Scientist: How does a binder grip a site where long, positively charged side chains lie beside leucines, prolines and aromatic rings? Charges are costly to take out of water, while nonpolar surfaces need a close fit. The target is UPF0235 protein EOO59_01235 from Cytophagales, and the binder is a nanobody.

The target sequence is: MTLHLHAKPNARRNQLLPGPDGRWTVRLAAPPQAGQANAELLAFLAGVFGVPKRDVQLLSGHAAPFKKVEIRGLSDEAGTQLLARYGP

The starting nanobody is: QVQLVESGGGMVQPGGSLRLSCAASGFTFSKSFMSWVRRAPGKGPEWVSTIDLDGGDTDYADSVKGRFTISRDNAKNTLYLQMNSLKPEDTALYYCAKGPFNGDAGLEYWGQGTQVTVSS

Predicted complex (target, then binder):
Amino acid sequence: MTLHLHAKPNARRNQLLPGPDGRWTVRLAAPPQAGQANAELLAFLAGVFGVPKRDVQLLSGHAAPFKKVEIRGLSDEAGTQLLARYGP
Amino acid sequence: QVQLVESGGGMVQPGGSLRLSCAASGFTFSKSFMSWVRRAPGKGPEWVSTIDLDGGDTDYADSVKGRFTISRDNAKNTLYLQMNSLKPEDTALYYCAKGPFNGDAGLEYWGQGTQVTVSS
């Protein structure tokens, strides 16, 4: 499954929040520099989806707030059910 | 049992203001992150704002930053959203949402919503 994200670093806690047009907002408890926010993002999403870290890959946006991430080892149906916990 | 009851919605003209309230019960309000989420007609949910336990950390979606202010009164178990300079694009059902007690990433519970309609 593929997620389109707007990443917001320097938060107190990690949060996955619904965003417009099928995009998710992710607040990250990490600074933005030196790939720290990216590493935190991938670890956080692995926990959300219950997959190994190696199955979470940043496809685009390494230096940008709008990111595309692939989650492997999970059907689109299972991923959609997990994401339903994060919004009305 | 957790209950969240939103109120304060209504119809306003563009440029107008509304203040939403959310009465919370059935959990320790002061130990939960709280959020506002909205759903515009024909669209999926969109996060609007989040406030931490004591009000010291607030954040907003780019579309509302500078116009909306989230606040909380932990003594009254009440969450607020002050909405100024309202636009037709802000028309939506606004939900109060509770985050998890101990840093879990989910929005676990939300209310029935209060309708905000911005039109001439």

Colleague: The structures and binding effects may be plausible, but all are computed and none is measured. Numbering runs sequentially along each chain, without an antibody scheme. Each candidate is built on and compared with the best design so far, the template.

Scientist: In the binder's CDR3 loop, G99 has no steady contact, and A105 grazes target N14, Q15, L16, F44 and Y86. How do G to E at position 99 and A to P at position 105 affect the thermodynamic favourability of binding?

Colleague: It is predicted to rise sharply, and this becomes the template. E99 forms a salt bridge with target R13, and P105 nestles against target F44, V48 and Y86. Charge pairing and nonpolar fit may both help, but their shares cannot be separated.

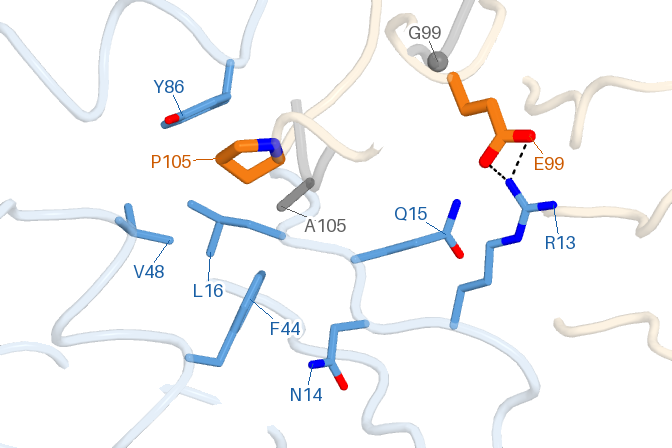
G to E at position 99 and A to P at position 105 near target R13, F44, V48 and Y86, with old side chains gray, new ones orange and target residues blue. Here and below, any dashes link polar atoms that lie close in one sampled model; only those that persist from model to model count as bonds in the text.

Scientist: Neighbouring G106 brushes target L16 and Y86. Would G to Y at position 106 be a gain or a loss?

Colleague: A predicted loss, although the ring lies against target R85 and Y86. The loop may need glycine's backbone freedom.

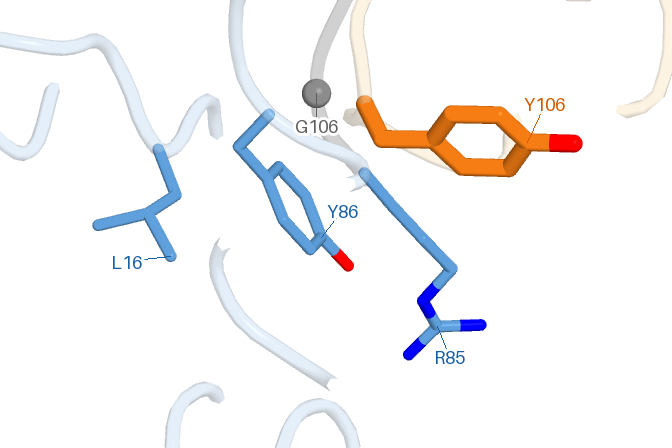
G to Y at position 106, with target L16, R85 and Y86.

Scientist: S35 in CDR1 skims target Q15, while D59 in CDR2 makes salt bridges with target K8 and R27. Does binding survive S to G at position 35 and D to P at position 59 intact?

Colleague: No, predicted binding weakens greatly. G35 has no steady contact, and P59 touches target R27 but forms neither bridge. The lost charge is a likely cause, even though binder D62 picks up target K8.

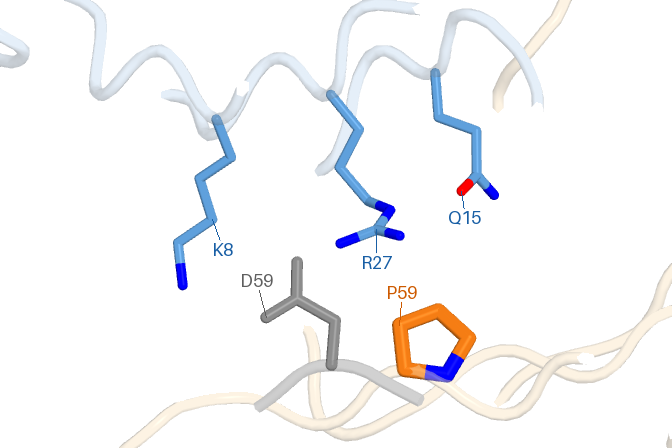
D to P at position 59, with target K8, Q15 and R27.

Scientist: D54 in CDR2 pairs with target R12. D to F at position 54: good idea or bad idea?

Colleague: Bad idea; computed affinity drops steeply. The phenylalanine finds no stable partner, so a salt bridge seems to be given up for nothing.

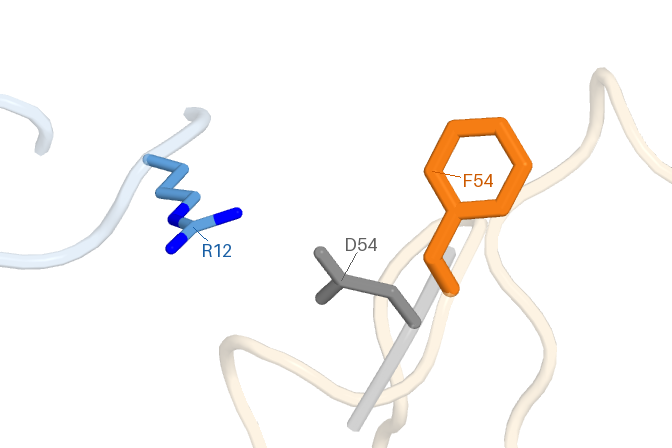
D to F at position 54, with target R12.

Scientist: F33 in CDR1 rests on target R12 and R13, and D59 bridges target K8 and R27. Is F to Y at position 33 with D to Y at position 59 harmful or helpful?

Colleague: Very harmful, the prediction says. No reliable binding arrangement emerges, so there are no contacts to interpret, and neither swap can be blamed alone.

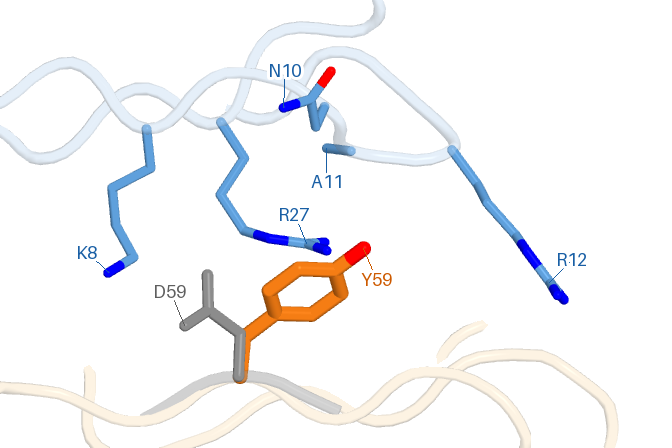
D to Y at position 59, overlaid on the template's pose near target K8, R12 and R27.

Scientist: Can a candidate with only D to G at position 59, replacing that partner of target K8 and R27, out-bind the template?

Colleague: No, it is predicted to fall far short, with no dependable placement on the target. This isolates position 59 and suggests that its carboxylate anchors the interface.

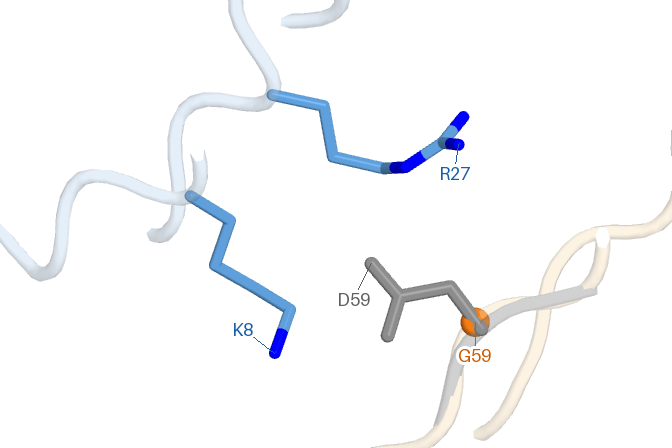
D to G at position 59, overlaid on the template's pose near target K8 and R27.

Scientist: Y109 in CDR3 leans on target G87 and P88. How does Y to V at position 109 affect the favourability of binding?

Colleague: It goes up in the model, and the swap joins the template. V109 touches only target P88, and binder P105 loses target V48. A compact side chain may suit the end of the target chain, but the contacts alone do not explain the gain.

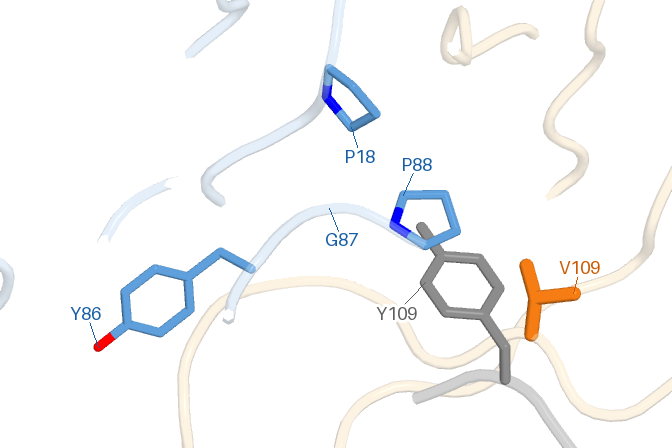
Y to V at position 109, with target P18, Y86, G87 and P88.

Scientist: Binder S35 just reaches target Q15. Would S to T at position 35 be a gain or a loss?

Colleague: A computed loss. T35 makes only glancing contact with target Q15 and L17, and binder V109 leaves target P88. Perhaps the added methyl group nudges its neighbours out of place.

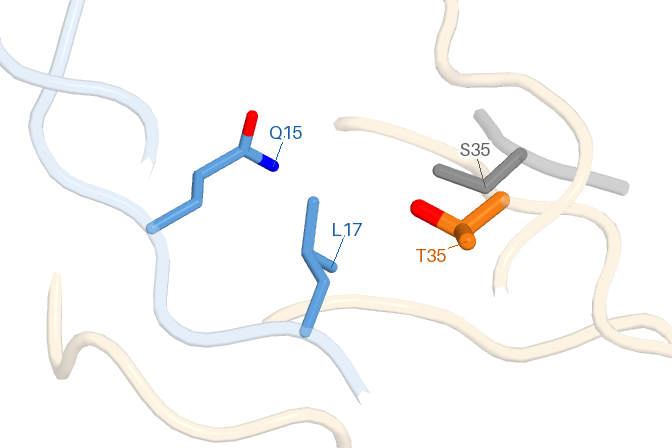
S to T at position 35, with target Q15 and L17.

Scientist: In CDR3, P105 sits against target F44 and Y86, while L107 touches target L17 and shares a backbone hydrogen bond with target Y86. Does binding survive P to G at position 105 and L to I at position 107 intact?

Colleague: No, it is expected to weaken. G105 gains a backbone hydrogen bond with target L16 but gives up the aromatic contacts, and I107 merely grazes target R85, Y86 and G87. Poorer packing at either position could be responsible.

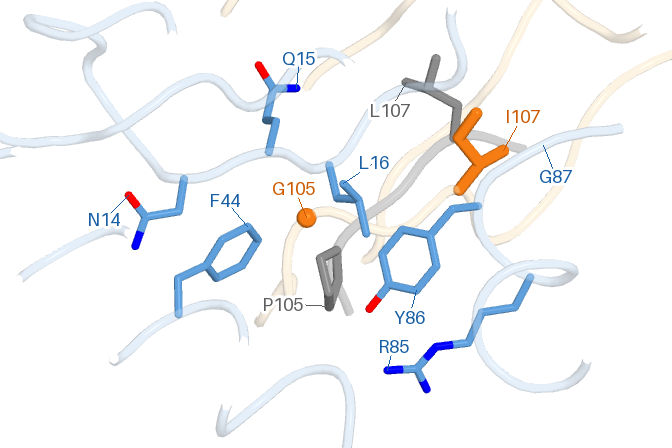
P to G at position 105 and L to I at position 107, with target L16, F44 and Y86.

Scientist: Binder F33 lies against target R13, and F101 in CDR3 has no lasting contact. F to E at position 33 with F to D at position 101: good idea or bad idea?

Colleague: Neither, really. Predicted binding holds about steady, and the template stays. D101 has no steady partner. E33 bridges target R12, R13 and R27, but binder D52 and D54 lose their bridges to R12, so gains and losses may cancel.

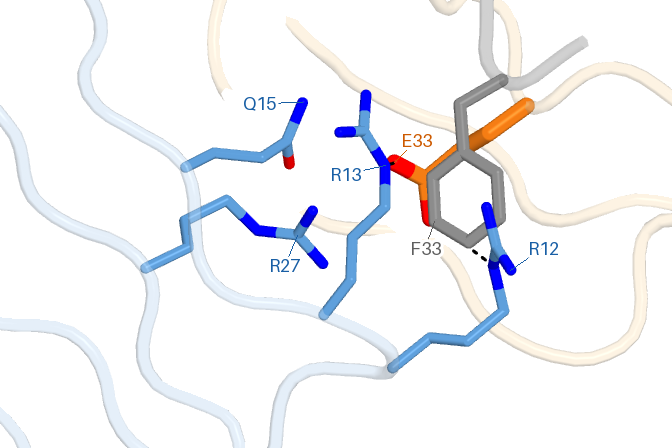
F to E at position 33, with target R12, R13, Q15 and R27.

Scientist: Is F to E at position 33 alone, replacing the ring on target R13, harmful or helpful?

Colleague: Harmful, by the prediction. E33 reaches the same arginines and hydrogen-bonds to target Q15, while binder D52 and D54 again lose target R12. The new acid seems to compete with those already there.

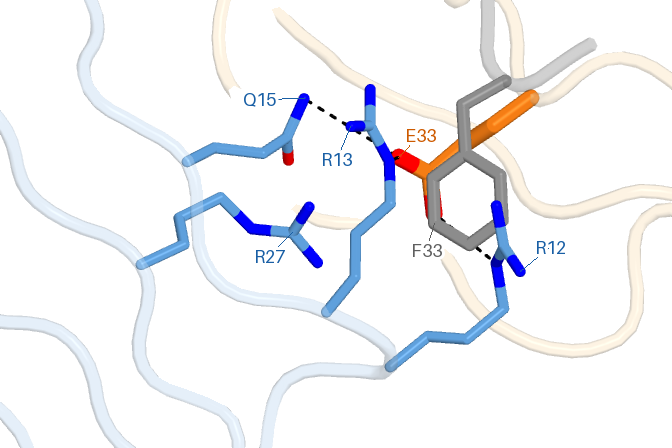
F to E at position 33 as a single swap, with target R12, R13, Q15 and R27.

Scientist: D52 in CDR2 forms a salt bridge with target R12. Can the candidate with D to N at position 52 out-bind the template?

Colleague: No, it falls far short in the model, which cannot place it with confidence. Asparagine is similar in shape but neutral, so the charge is probably what matters.

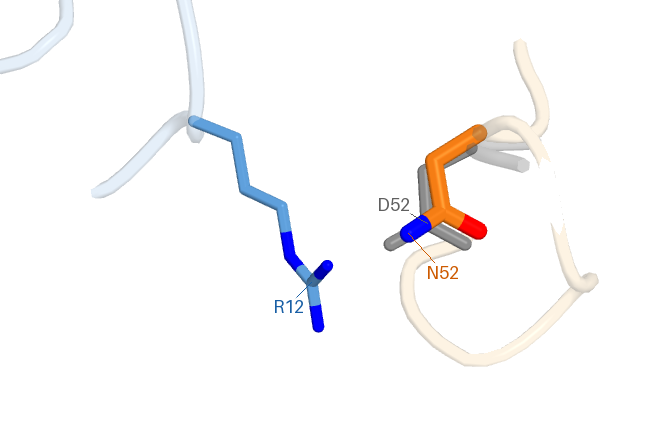
D to N at position 52, overlaid on target R12.

Scientist: Binder D54 still pairs with target R12. With V109 in the template, how does D to F at position 54 affect the favourability of binding?

Colleague: It is predicted to plunge here too. F54 again lacks a steady contact, and binder K65 comes close to the like charge of target K8. The missing bridge is the likely common cause.

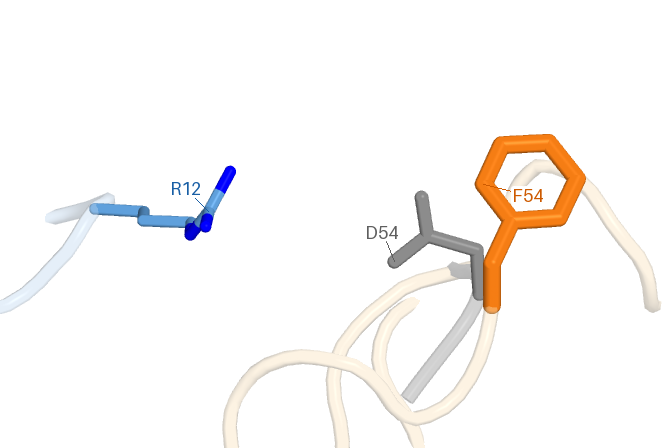
D to F at position 54 on this template, with target R12.

Scientist: In CDR3, D104 bridges target R85, and G106 lightly touches target L16 and Y86. Would D to L at position 104 with G to T at position 106 be a gain or a loss?

Colleague: A modelled loss. L104 finds no steady partner, and T106 settles on target Y86 while binder P105 loses it. Either the missing charge or the disturbed packing could explain this.

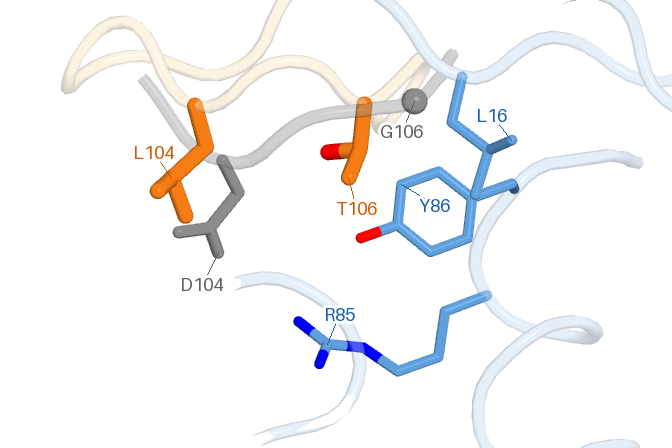
D to L at position 104 and G to T at position 106, with target L16, R85 and Y86.

Scientist: Binder F101 has no consistent contact with the target. Does binding survive F to D at position 101 by itself?

Colleague: Yes, and it is predicted to improve, so the template takes this swap. D101 has no steady contact either, leaving the cause uncertain. Extra negative charge may attract this basic site from a distance. The gain could also explain why E33 fares better with D101 than without it.

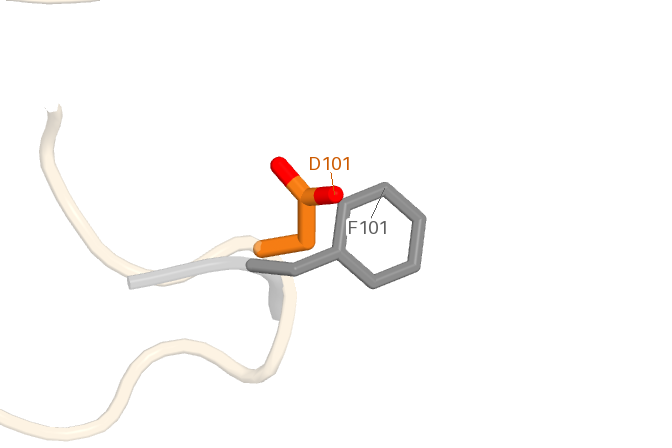
F to D at position 101, with no target residue near enough to draw.

Scientist: Binder D59 pairs with target K8 and R27, and P105 fits against target F44, V48 and Y86. D to Y at position 59 with P to D at position 105: good idea or bad idea?

Colleague: Bad idea; predicted binding drops heavily, and no trustworthy pose appears. Removing an acid from basic partners and putting one by a nonpolar patch could both be costly.

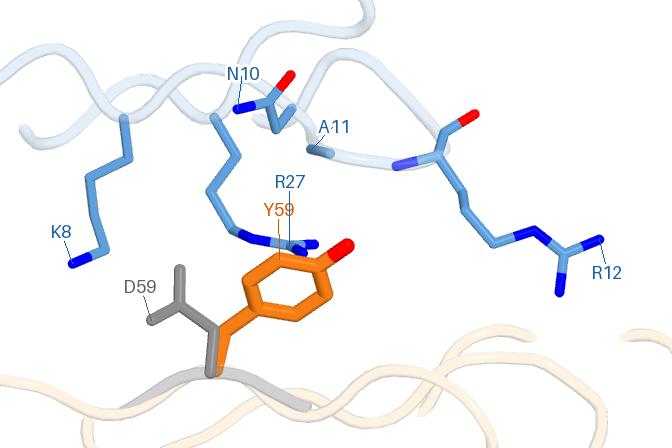
D to Y at position 59, superimposed on the template's pose beside target K8, R12 and R27.

Scientist: Binder D104 now rests on target Y86, and V109 on target P88. Is D to Y at position 104 with V to Y at position 109 harmful or helpful?

Colleague: Harmful, according to the model. Y104 keeps target Y86, and Y109 covers target G87 and P88, so the contacts offer no clear reason. The result does agree with the earlier preference for valine at 109.

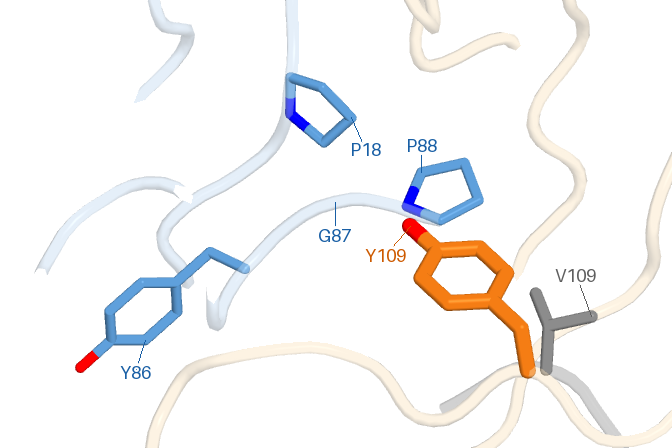
V to Y at position 109, with target P18, Y86, G87 and P88.

Scientist: Binder F33 contacts target R12 and R13, and L107 meets target L17. Can F to Y at position 33 with L to P at position 107 out-bind the template?

Colleague: No, its computed binding falls far short. The nanobody shifts, putting Y33 on target F66 and P107 on target D21, and binder E99 loses its bridge to target R13. Proline may distort CDR3, though the tyrosine could contribute too.

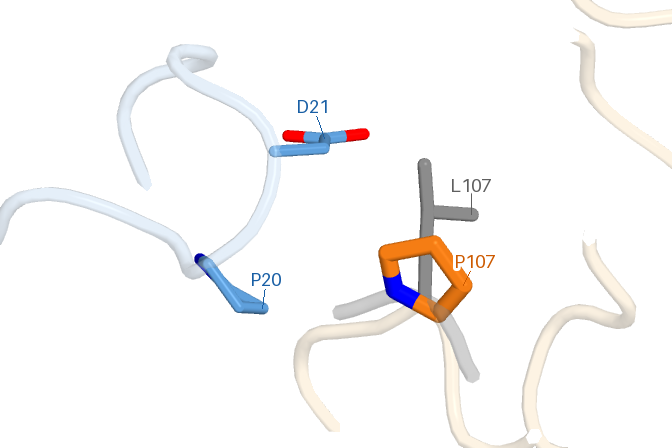
L to P at position 107 near target P20 and D21, with the old binder laid onto the new pose.

Scientist: Binder P105 sits among target F44, V48 and Y86. How does P to Y at position 105 affect the favourability of binding?

Colleague: It goes down sharply in the prediction. Y105 retains only target F44. The large ring probably fits this patch poorly, and the loop may miss proline's rigidity.

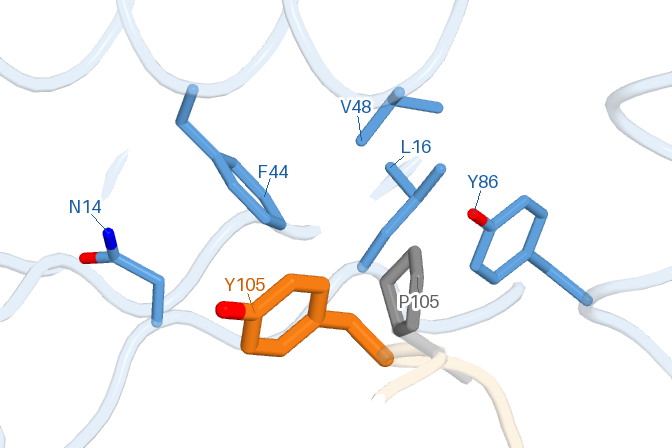
P to Y at position 105, with target F44, V48 and Y86.

Scientist: Which candidate is best overall?

Colleague: The one carrying G to E at position 99, F to D at position 101, A to P at position 105 and Y to V at position 109. It is predicted to bind far better than the start, with a confidently modelled interface.

Its sequence is: QVQLVESGGGMVQPGGSLRLSCAASGFTFSKSFMSWVRRAPGKGPEWVSTIDLDGGDTDYADSVKGRFTISRDNAKNTLYLQMNSLKPEDTALYYCAKEPDNGDPGLEVWGQGTQVTVSS

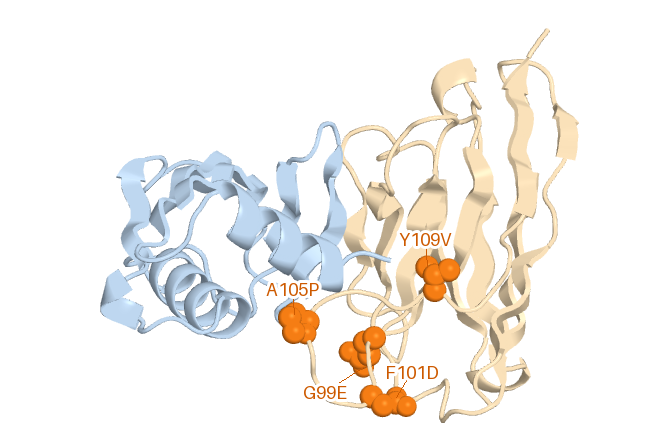
The final complex, with the target pale blue, the binder pale orange and side chains that differ from the start as orange spheres.

Scientist: So what does this target want from a binder?

Colleague: The predictions favour acids facing its basic patch: binder D52 and D54 at target R12, D59 at target K8 and R27, and E99 at target R13. Binder D57 also bridges target R27, though no swap tests it.

On the nonpolar side, they favour a modestly sized, close-fitting set: proline at 105 against target F44, V48 and Y86, leucine at 107 on target L17, and valine at 109 on target P88. They also prefer phenylalanine at 33, serine at 35, glycine at 106 and aspartate at 101. The unchanged framework completes the modelled interface, with binder W47 across the target strands and V37, R39 and P45 around target P88.

The predictions argue against removing the charge at 52, 54 or 59, adding a competing acid at 33, or placing bulky rings at 105, 106 or 109.